Scientist: The target is an Arf-GAP domain-containing protein from Rhodophyta: MASAPAQTRSKLGTVYDKSQIEQLQAQYLNELRRMYAATKCADCQTRPANWATLKRAAFVCINCAQALRADASNRVKNCLGTYLWHPDEMEIMRNANSTPTQ

The starting binder is this nanobody, numbered sequentially along its chain: DVQLQASGGGSVQAGGSLRLSCVASQNINLGYFSGWYRQVPGSQRERVALIYKDYLIYAGSVEGRFTISRDNAKNSIYLQMNNLKPEDSAVYYCRAIDGGEYWGQGTQVTVSS

Structure prediction before any mutation:
Amino acid sequence: MASAPAQTRSKLGTVYDKSQIEQLQAQYLNELRRMYAATKCADCQTRPANWATLKRAAFVCINCAQALRADASNRVKNCLGTYLWHPDEMEIMRNANSTPTQ
Amino acid sequence: DVQLQASGGGSVQAGGSLRLSCVASQNINLGYFSGWYRQVPGSQRERVALIYKDYLIYAGSVEGRFTISRDNAKNSIYLQMNNLKPEDSAVYYCRAIDGGEYWGQGTQVTVSS
Repeated sequence: MASAPAQTRSKLGTVYDKSQIEQLQAQYLNELRRMYAATKCADCQTRPANWATLKRAAFVCINCAQALRADASNRVKNCLGTYLWHPDEMEIMRNANSTPTQ
Repeated sequence: DVQLQASGGGSVQAGGSLRLSCVASQNINLGYFSGWYRQVPGSQRERVALIYKDYLIYAGSVEGRFTISRDNAKNSIYLQMNNLKPEDSAVYYCRAIDGGEYWGQGTQVTVSS
């Protein structure tokens, strides 16, 4: 009998087919990199930002991310490939961090 | 002709409150992604408070002081701003994404010390 498909849960609570999510990671990580490349850490405003806090839809540096992780509600994950990124998480970051027109 | 109409700005002293409103035309659904941004002259617009489906997202500088809400019957979103500070002074813009991207015309908030 075929086993049930493996699942993965986003930090926003949505459940996805893990194999489908894994296929999206290269695309998602490239997309995140383009977003944070022009952004300083939202908390310290000095260091490069390559972690995210989904609570604020913001990019932060590793030092500030470690401080934020003490509270799980900050929903902190790096943008470097340690974590699976999910469609709902990408929608938040994409829409919240699109460049506004003047 | 304006697809999102922002209102409710004004002048208040520090510590005061204001409530902003944004009414969308009938063809715009506020239920997917909508929220408030603000801008001071010479700077980029910054995020203030956003709604993504059931998630509320606040900038760290306003967390605990501002509350975003949505009223689907009135096709509107609101920003309740309490304990206002001079650094909150800006033009506030509402934004919605519903297939396309829509912006309101802005409403000025001025907080004096």

Colleague: All structures and changes in binding here are predictions, not measurements.

Scientist: Say whether F33G, in the binder's CDR1, raises predicted binding.

Colleague: It doesn't; it lowers it sharply. F33 rests against N95 and A96 on a target helix, and with glycine the binder has no reliable placement. Removing the ring probably leaves a gap there. The starting design remains our reference, the best so far.

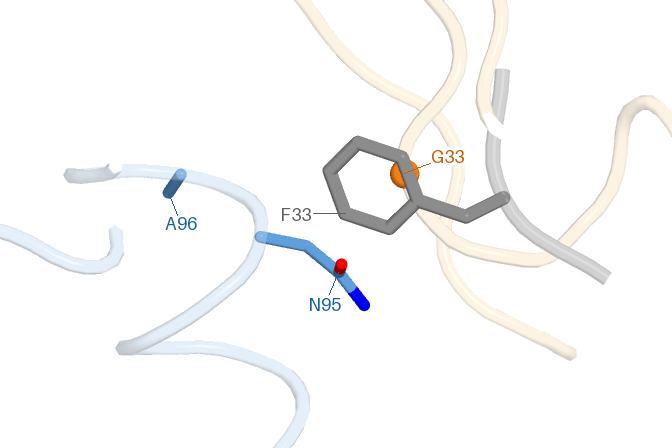
F33G near target N95 and A96, with the old side chain gray, the new one orange and target residues blue. Here and below, any dashes link polar atoms that lie close in one sampled model; the discussion ignores those that don't recur across predictions.

Scientist: Imagine the reference with only Y58T, in CDR2. How would its affinity compare?

Colleague: Much lower predicted affinity. Y58 only grazes the target's K55 and R56, yet the threonine variant has no dependable binding position. Such light contacts don't explain the loss.

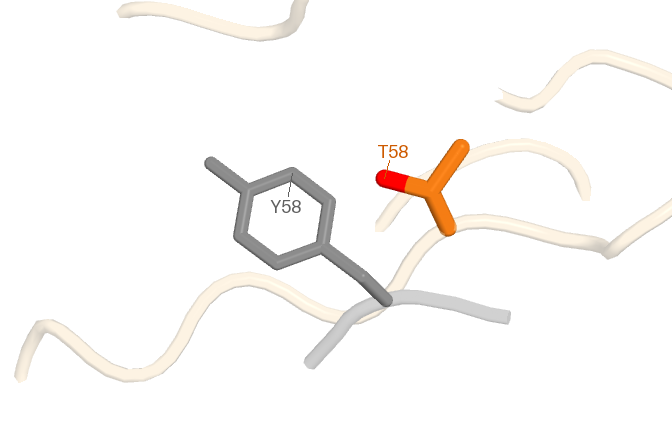
Y58T, with no target residue close enough to draw.

Scientist: Does Y58E represent an improvement in binding?

Colleague: Yes, a predicted improvement, and it becomes the reference. E58 forms a backbone-to-backbone hydrogen bond with target K55, though binder E63 loses its salt bridge to that lysine and binder R47 stops leaning on target A57. The new bond uses no side-chain atoms, so glutamate may help indirectly, its charge suiting the positive K55 and R56.

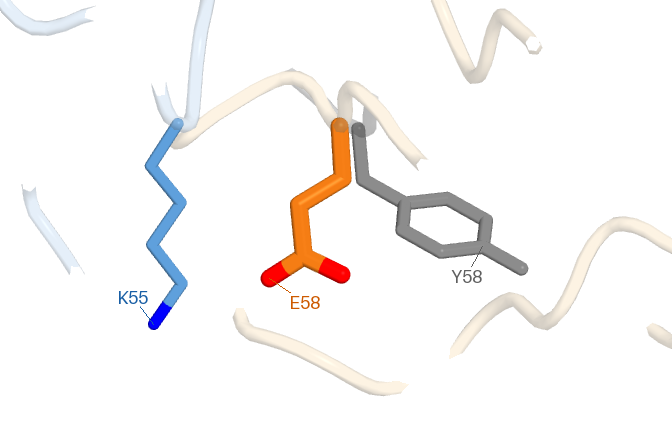
Y58E beside target K55.

Scientist: Which better describes Y32P, in CDR1: a stronger binder or a weaker one?

Colleague: A weaker one, as modelled. Y32 lies against target E91 and hydrogen-bonds to target N95, whereas proline keeps no lasting contact. It probably can't reach the helix, and may also constrain the loop.

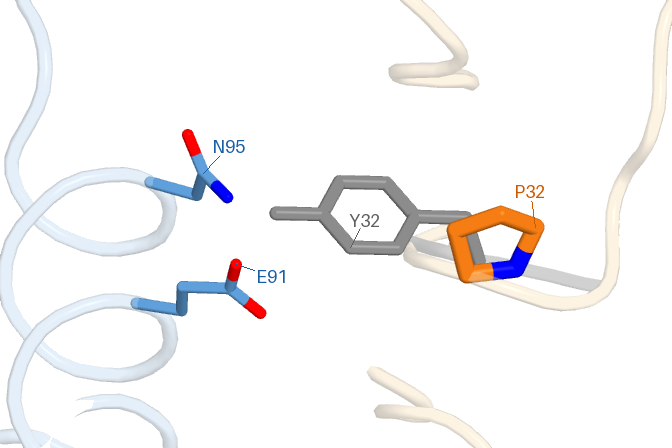
Y32P near target E91 and N95.

Scientist: Say whether Y55F and L56P together, both in CDR2, raise binding.

Colleague: They do in the prediction, and both enter the reference. Binder Y55 touches only target L12, while F55 nestles among L12, L54, K55, R75 and I92. Without its hydroxyl, the ring may settle better among these hydrocarbon groups. Binder position 56 just brushes target K55 either way, and framework R45 loses contact with target P100. This step can't divide the credit between the edits.

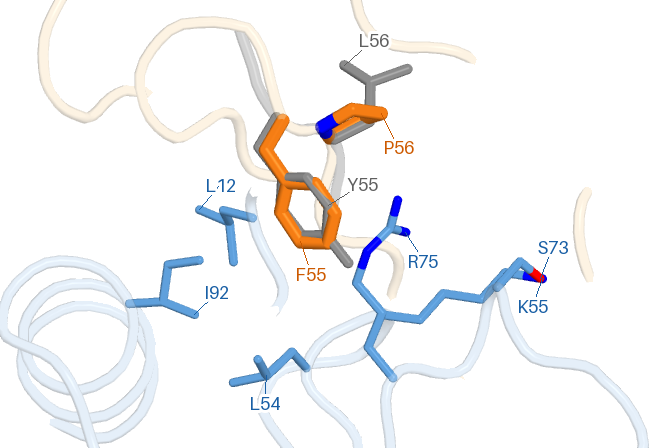
Y55F and L56P with target L12, L54, K55, R75 and I92.

Scientist: Suppose the next step restores tyrosine with E58Y. How does affinity compare?

Colleague: It is predicted to be far lower. The backbone bond to target K55 gives way to glancing contact with K55 and R56. Binder E63 regains its salt bridge, and binder R47 bonds to target A96's backbone, but these apparently don't compensate. We keep E58.

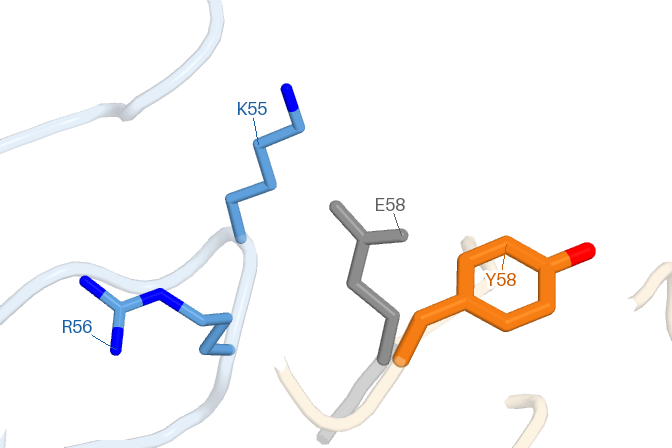
E58Y near target K55 and R56.

Scientist: Is F33W an improvement?

Colleague: No; predicted binding is neither better nor worse. Tryptophan trades contact with target A96 for E91 and I92, keeps N95, and hydrogen-bonds to E91. Binder Y52 loses its own bond to E91, while Y32 and R47 rearrange their contacts. The gains and losses seem to cancel, so F33 stays.

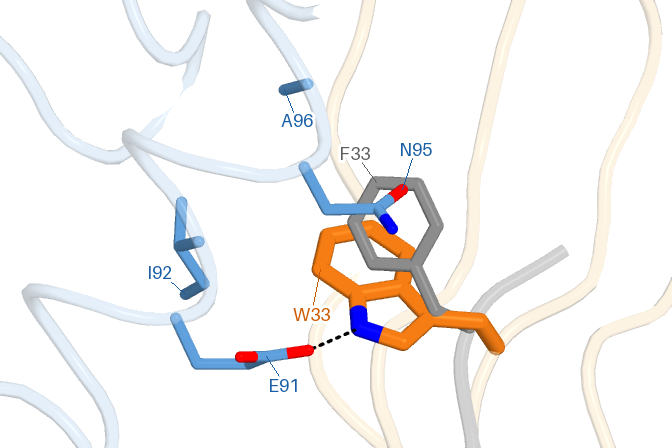
F33W with target E91, I92, N95 and A96.

Scientist: Is E101K, in CDR3, a stronger binder or a weaker one?

Colleague: Neither; it is predicted to bind equivalently. Binder E101 hydrogen-bonds to T101 in the target's tail, and lysine finds no steady partner. Among other shifts, binder Y32 replaces Y52 in bonding to target E91. The tail contact looks dispensable, and the reference stands.

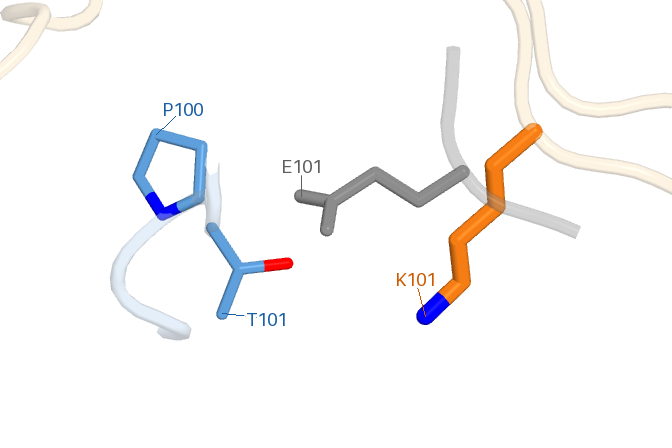
E101K near target P100 and T101.

Scientist: Say whether I57L, in CDR2, raises binding.

Colleague: It doesn't; predicted binding falls. Binder I57 fits against target R56, A57 and I92, but leucine retains only I92. Binder F55 also loses target L54, K55 and I92. The two side chains are equal in size, so isoleucine's branch near the backbone probably matters, both for its own fit and for seating F55.

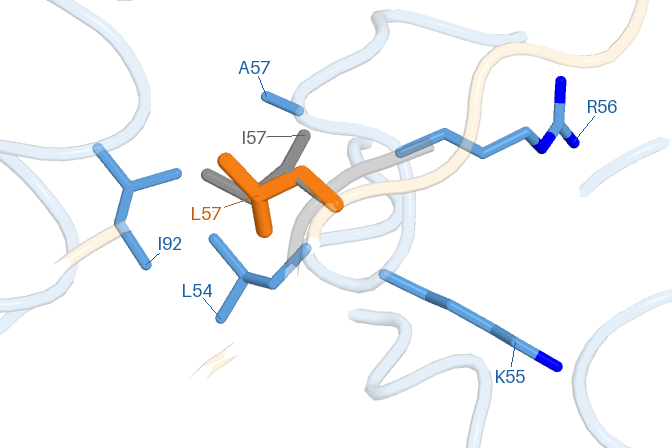
I57L with target L54, K55, R56, A57 and I92.

Scientist: Imagine F33E together with Y52R, in CDR2. What happens to affinity?

Colleague: It drops steeply in the prediction, with no trustworthy arrangement of the complex. F33 normally covers target N95 and A96, while Y52 touches target L12, D88, E91 and I92 and hydrogen-bonds to E91. Burying charges in place of these rings is plausibly costly, even with target acids near the arginine, but neither edit can be blamed alone.

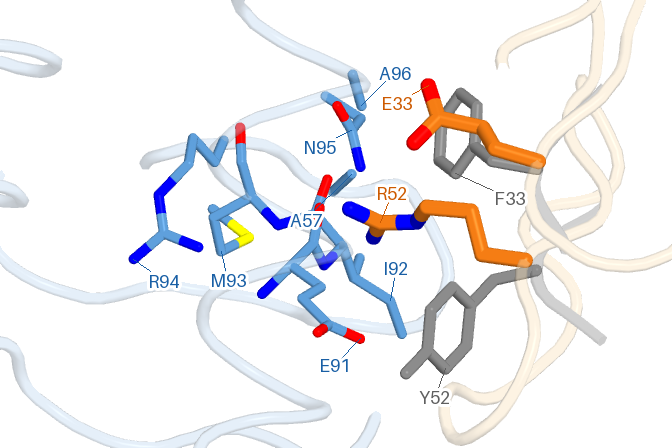
F33E and Y52R laid onto the reference pose, with target residues including E91, I92, N95 and A96.

Scientist: Does F33R with L50G, in CDR2, improve binding?

Colleague: No, it is a large predicted regression, and the binder's position becomes uncertain. Both F33 and L50 touch target A96. Swapping one for a charge and stripping the other probably removes the nonpolar cover over that alanine, though their shares can't be separated.

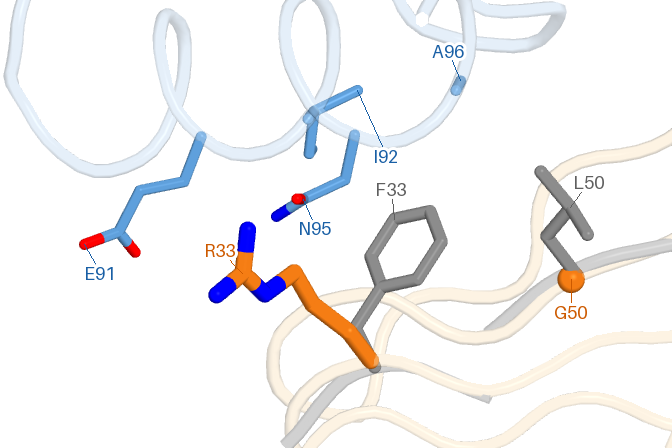
F33R and L50G laid onto the reference pose, with target E91, I92, N95 and A96.

Scientist: Is the variant with E58D and R95T, in CDR3, stronger or weaker?

Colleague: Much weaker, as computed. D58 preserves the backbone bond to target K55. Binder R95 hydrogen-bonds to target S98 and the backbone of target N95, whereas threonine holds no stable contact. Binder R47 also loses contacts with target A57 and A96. Losing arginine's reach is the likelier cause, but the paired edits leave that unsettled.

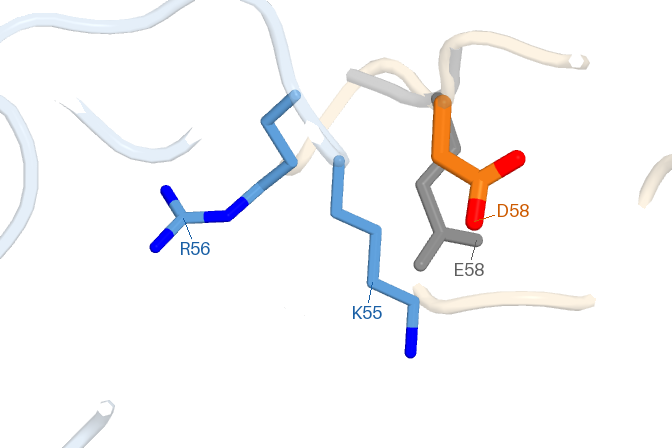
E58D beside target K55 and R56.

Scientist: Say whether Y32R raises binding.

Colleague: It doesn't; predicted binding is flat. Arginine lies along target E91 as tyrosine does and adds a salt bridge to it. The cost of shedding water from both charges may offset their attraction. Y32 stays.

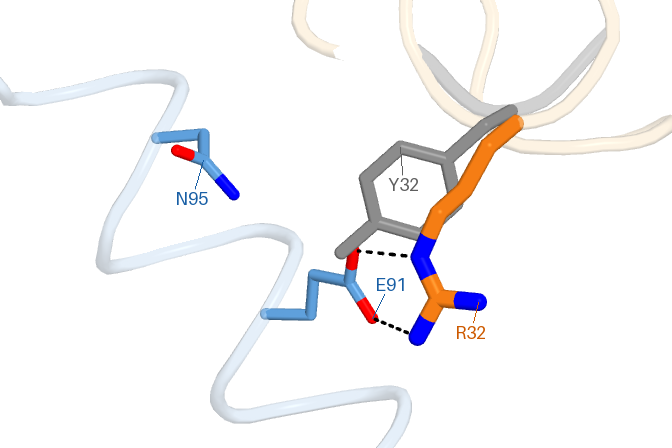
Y32R with target E91 and N95.

Scientist: Picture the reference with Y52F and F55T. How does its affinity compare?

Colleague: Far lower, by prediction, and no binding position emerges clearly. Y52F removes the hydroxyl that can bond to target E91, and F55T removes the ring lodged among target L12, L54, K55, R75 and I92. Since F33W and E101K tolerate losing Y52's bond, I suspect the missing ring, though neither edit is tested alone.

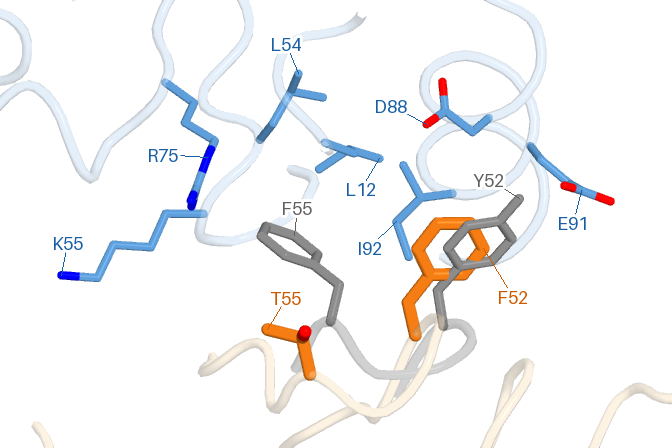
Y52F and F55T with target L12, L54, K55, R75, D88, E91 and I92.

Scientist: Does R95W represent an improvement?

Colleague: No, a severe predicted regression, leaving the complex poorly defined. Tryptophan is bulky and rigid, and probably can't reproduce arginine's hydrogen bonds to target S98 and the N95 backbone. This single edit supports a need for a long, flexible donor near the end of that helix.

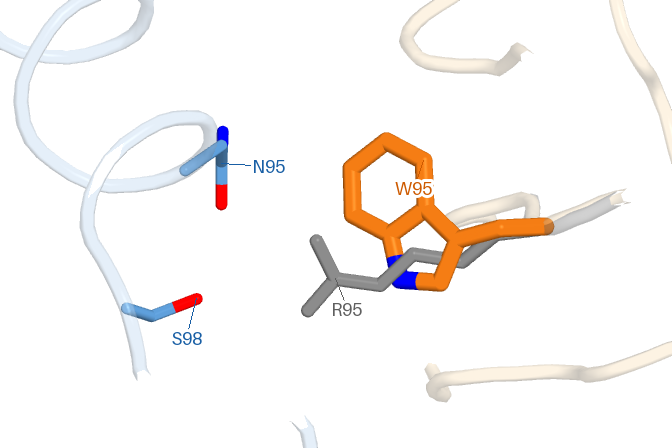
R95W laid onto the reference pose, near target N95 and S98.

Scientist: Which describes P56I, stronger or weaker?

Colleague: Neither; modelled binding is about equal. Both residues merely skim target K55, and binder E101 loses its bond to target T101. We keep proline, but it seems inessential, which points indirectly to Y55F as the source of the earlier joint gain.

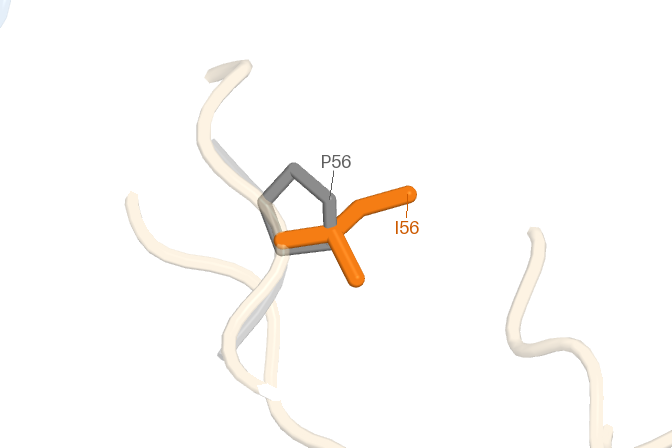
P56I, with no target residue close enough to draw.

Scientist: Say whether K53Y, in CDR2, raises binding.

Colleague: It does in the prediction, and it joins the reference. Neither lysine nor tyrosine holds a persistent target contact here. Binder Y32 gains a hydrogen bond to target E91, while binder R45 and E101 let go of target Q102 and T101. These shifts don't clearly explain the gain; an effect on the loop's shape is possible.

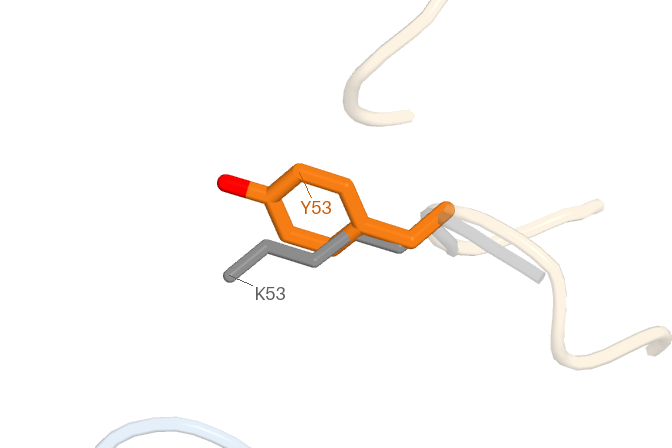
K53Y, with no target residue close enough to draw.

Scientist: Which design is best overall?

Colleague: The one carrying K53Y, Y55F, L56P and Y58E, all in CDR2. It has a confidently modelled interface and is predicted to bind far better than the start: DVQLQASGGGSVQAGGSLRLSCVASQNINLGYFSGWYRQVPGSQRERVALIYYDFPIEAGSVEGRFTISRDNAKNSIYLQMNNLKPEDSAVYYCRAIDGGEYWGQGTQVTVSS

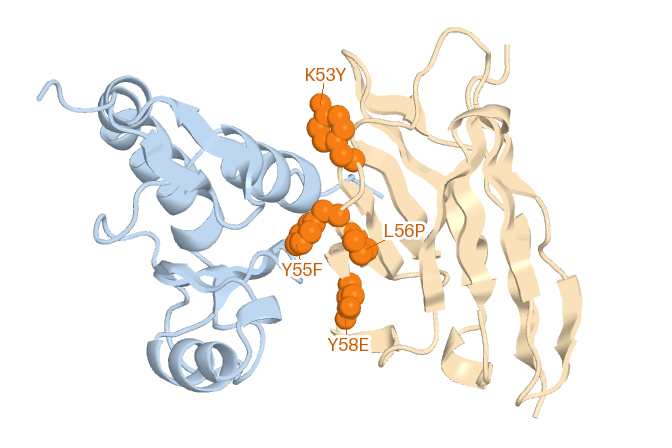
The whole final complex, with the target pale blue, the binder pale orange and side chains that differ from the start as orange spheres.

Scientist: So what does this target want from a binder?

Colleague: The predictions favor close, largely nonpolar cover of its helix from D88 to A96 and the neighboring loops. On the binder, that means an aromatic ring at 33, phenylalanine at 55 and isoleucine at 57. Y52 and L50 also line this surface, though they are changed only in pairs. Position 32 needs enough reach to meet target E91, as tyrosine or arginine has.

Around that core, they favor glutamate at binder 58, beside target K55, and arginine at binder 95, bonding to target N95 and S98. Framework R47 bonds to the backbone of target R56 and A57, but its importance is untested. Tyrosine is preferred to lysine at binder 53 for unclear reasons, while binder 56 and 101 tolerate the edits tried.

They argue against glycine at 33, proline at 32, leucine at 57, tyrosine or threonine at 58, and tryptophan at 95. Paired edits also caution against shrinking the core side chains or replacing its rings with charges.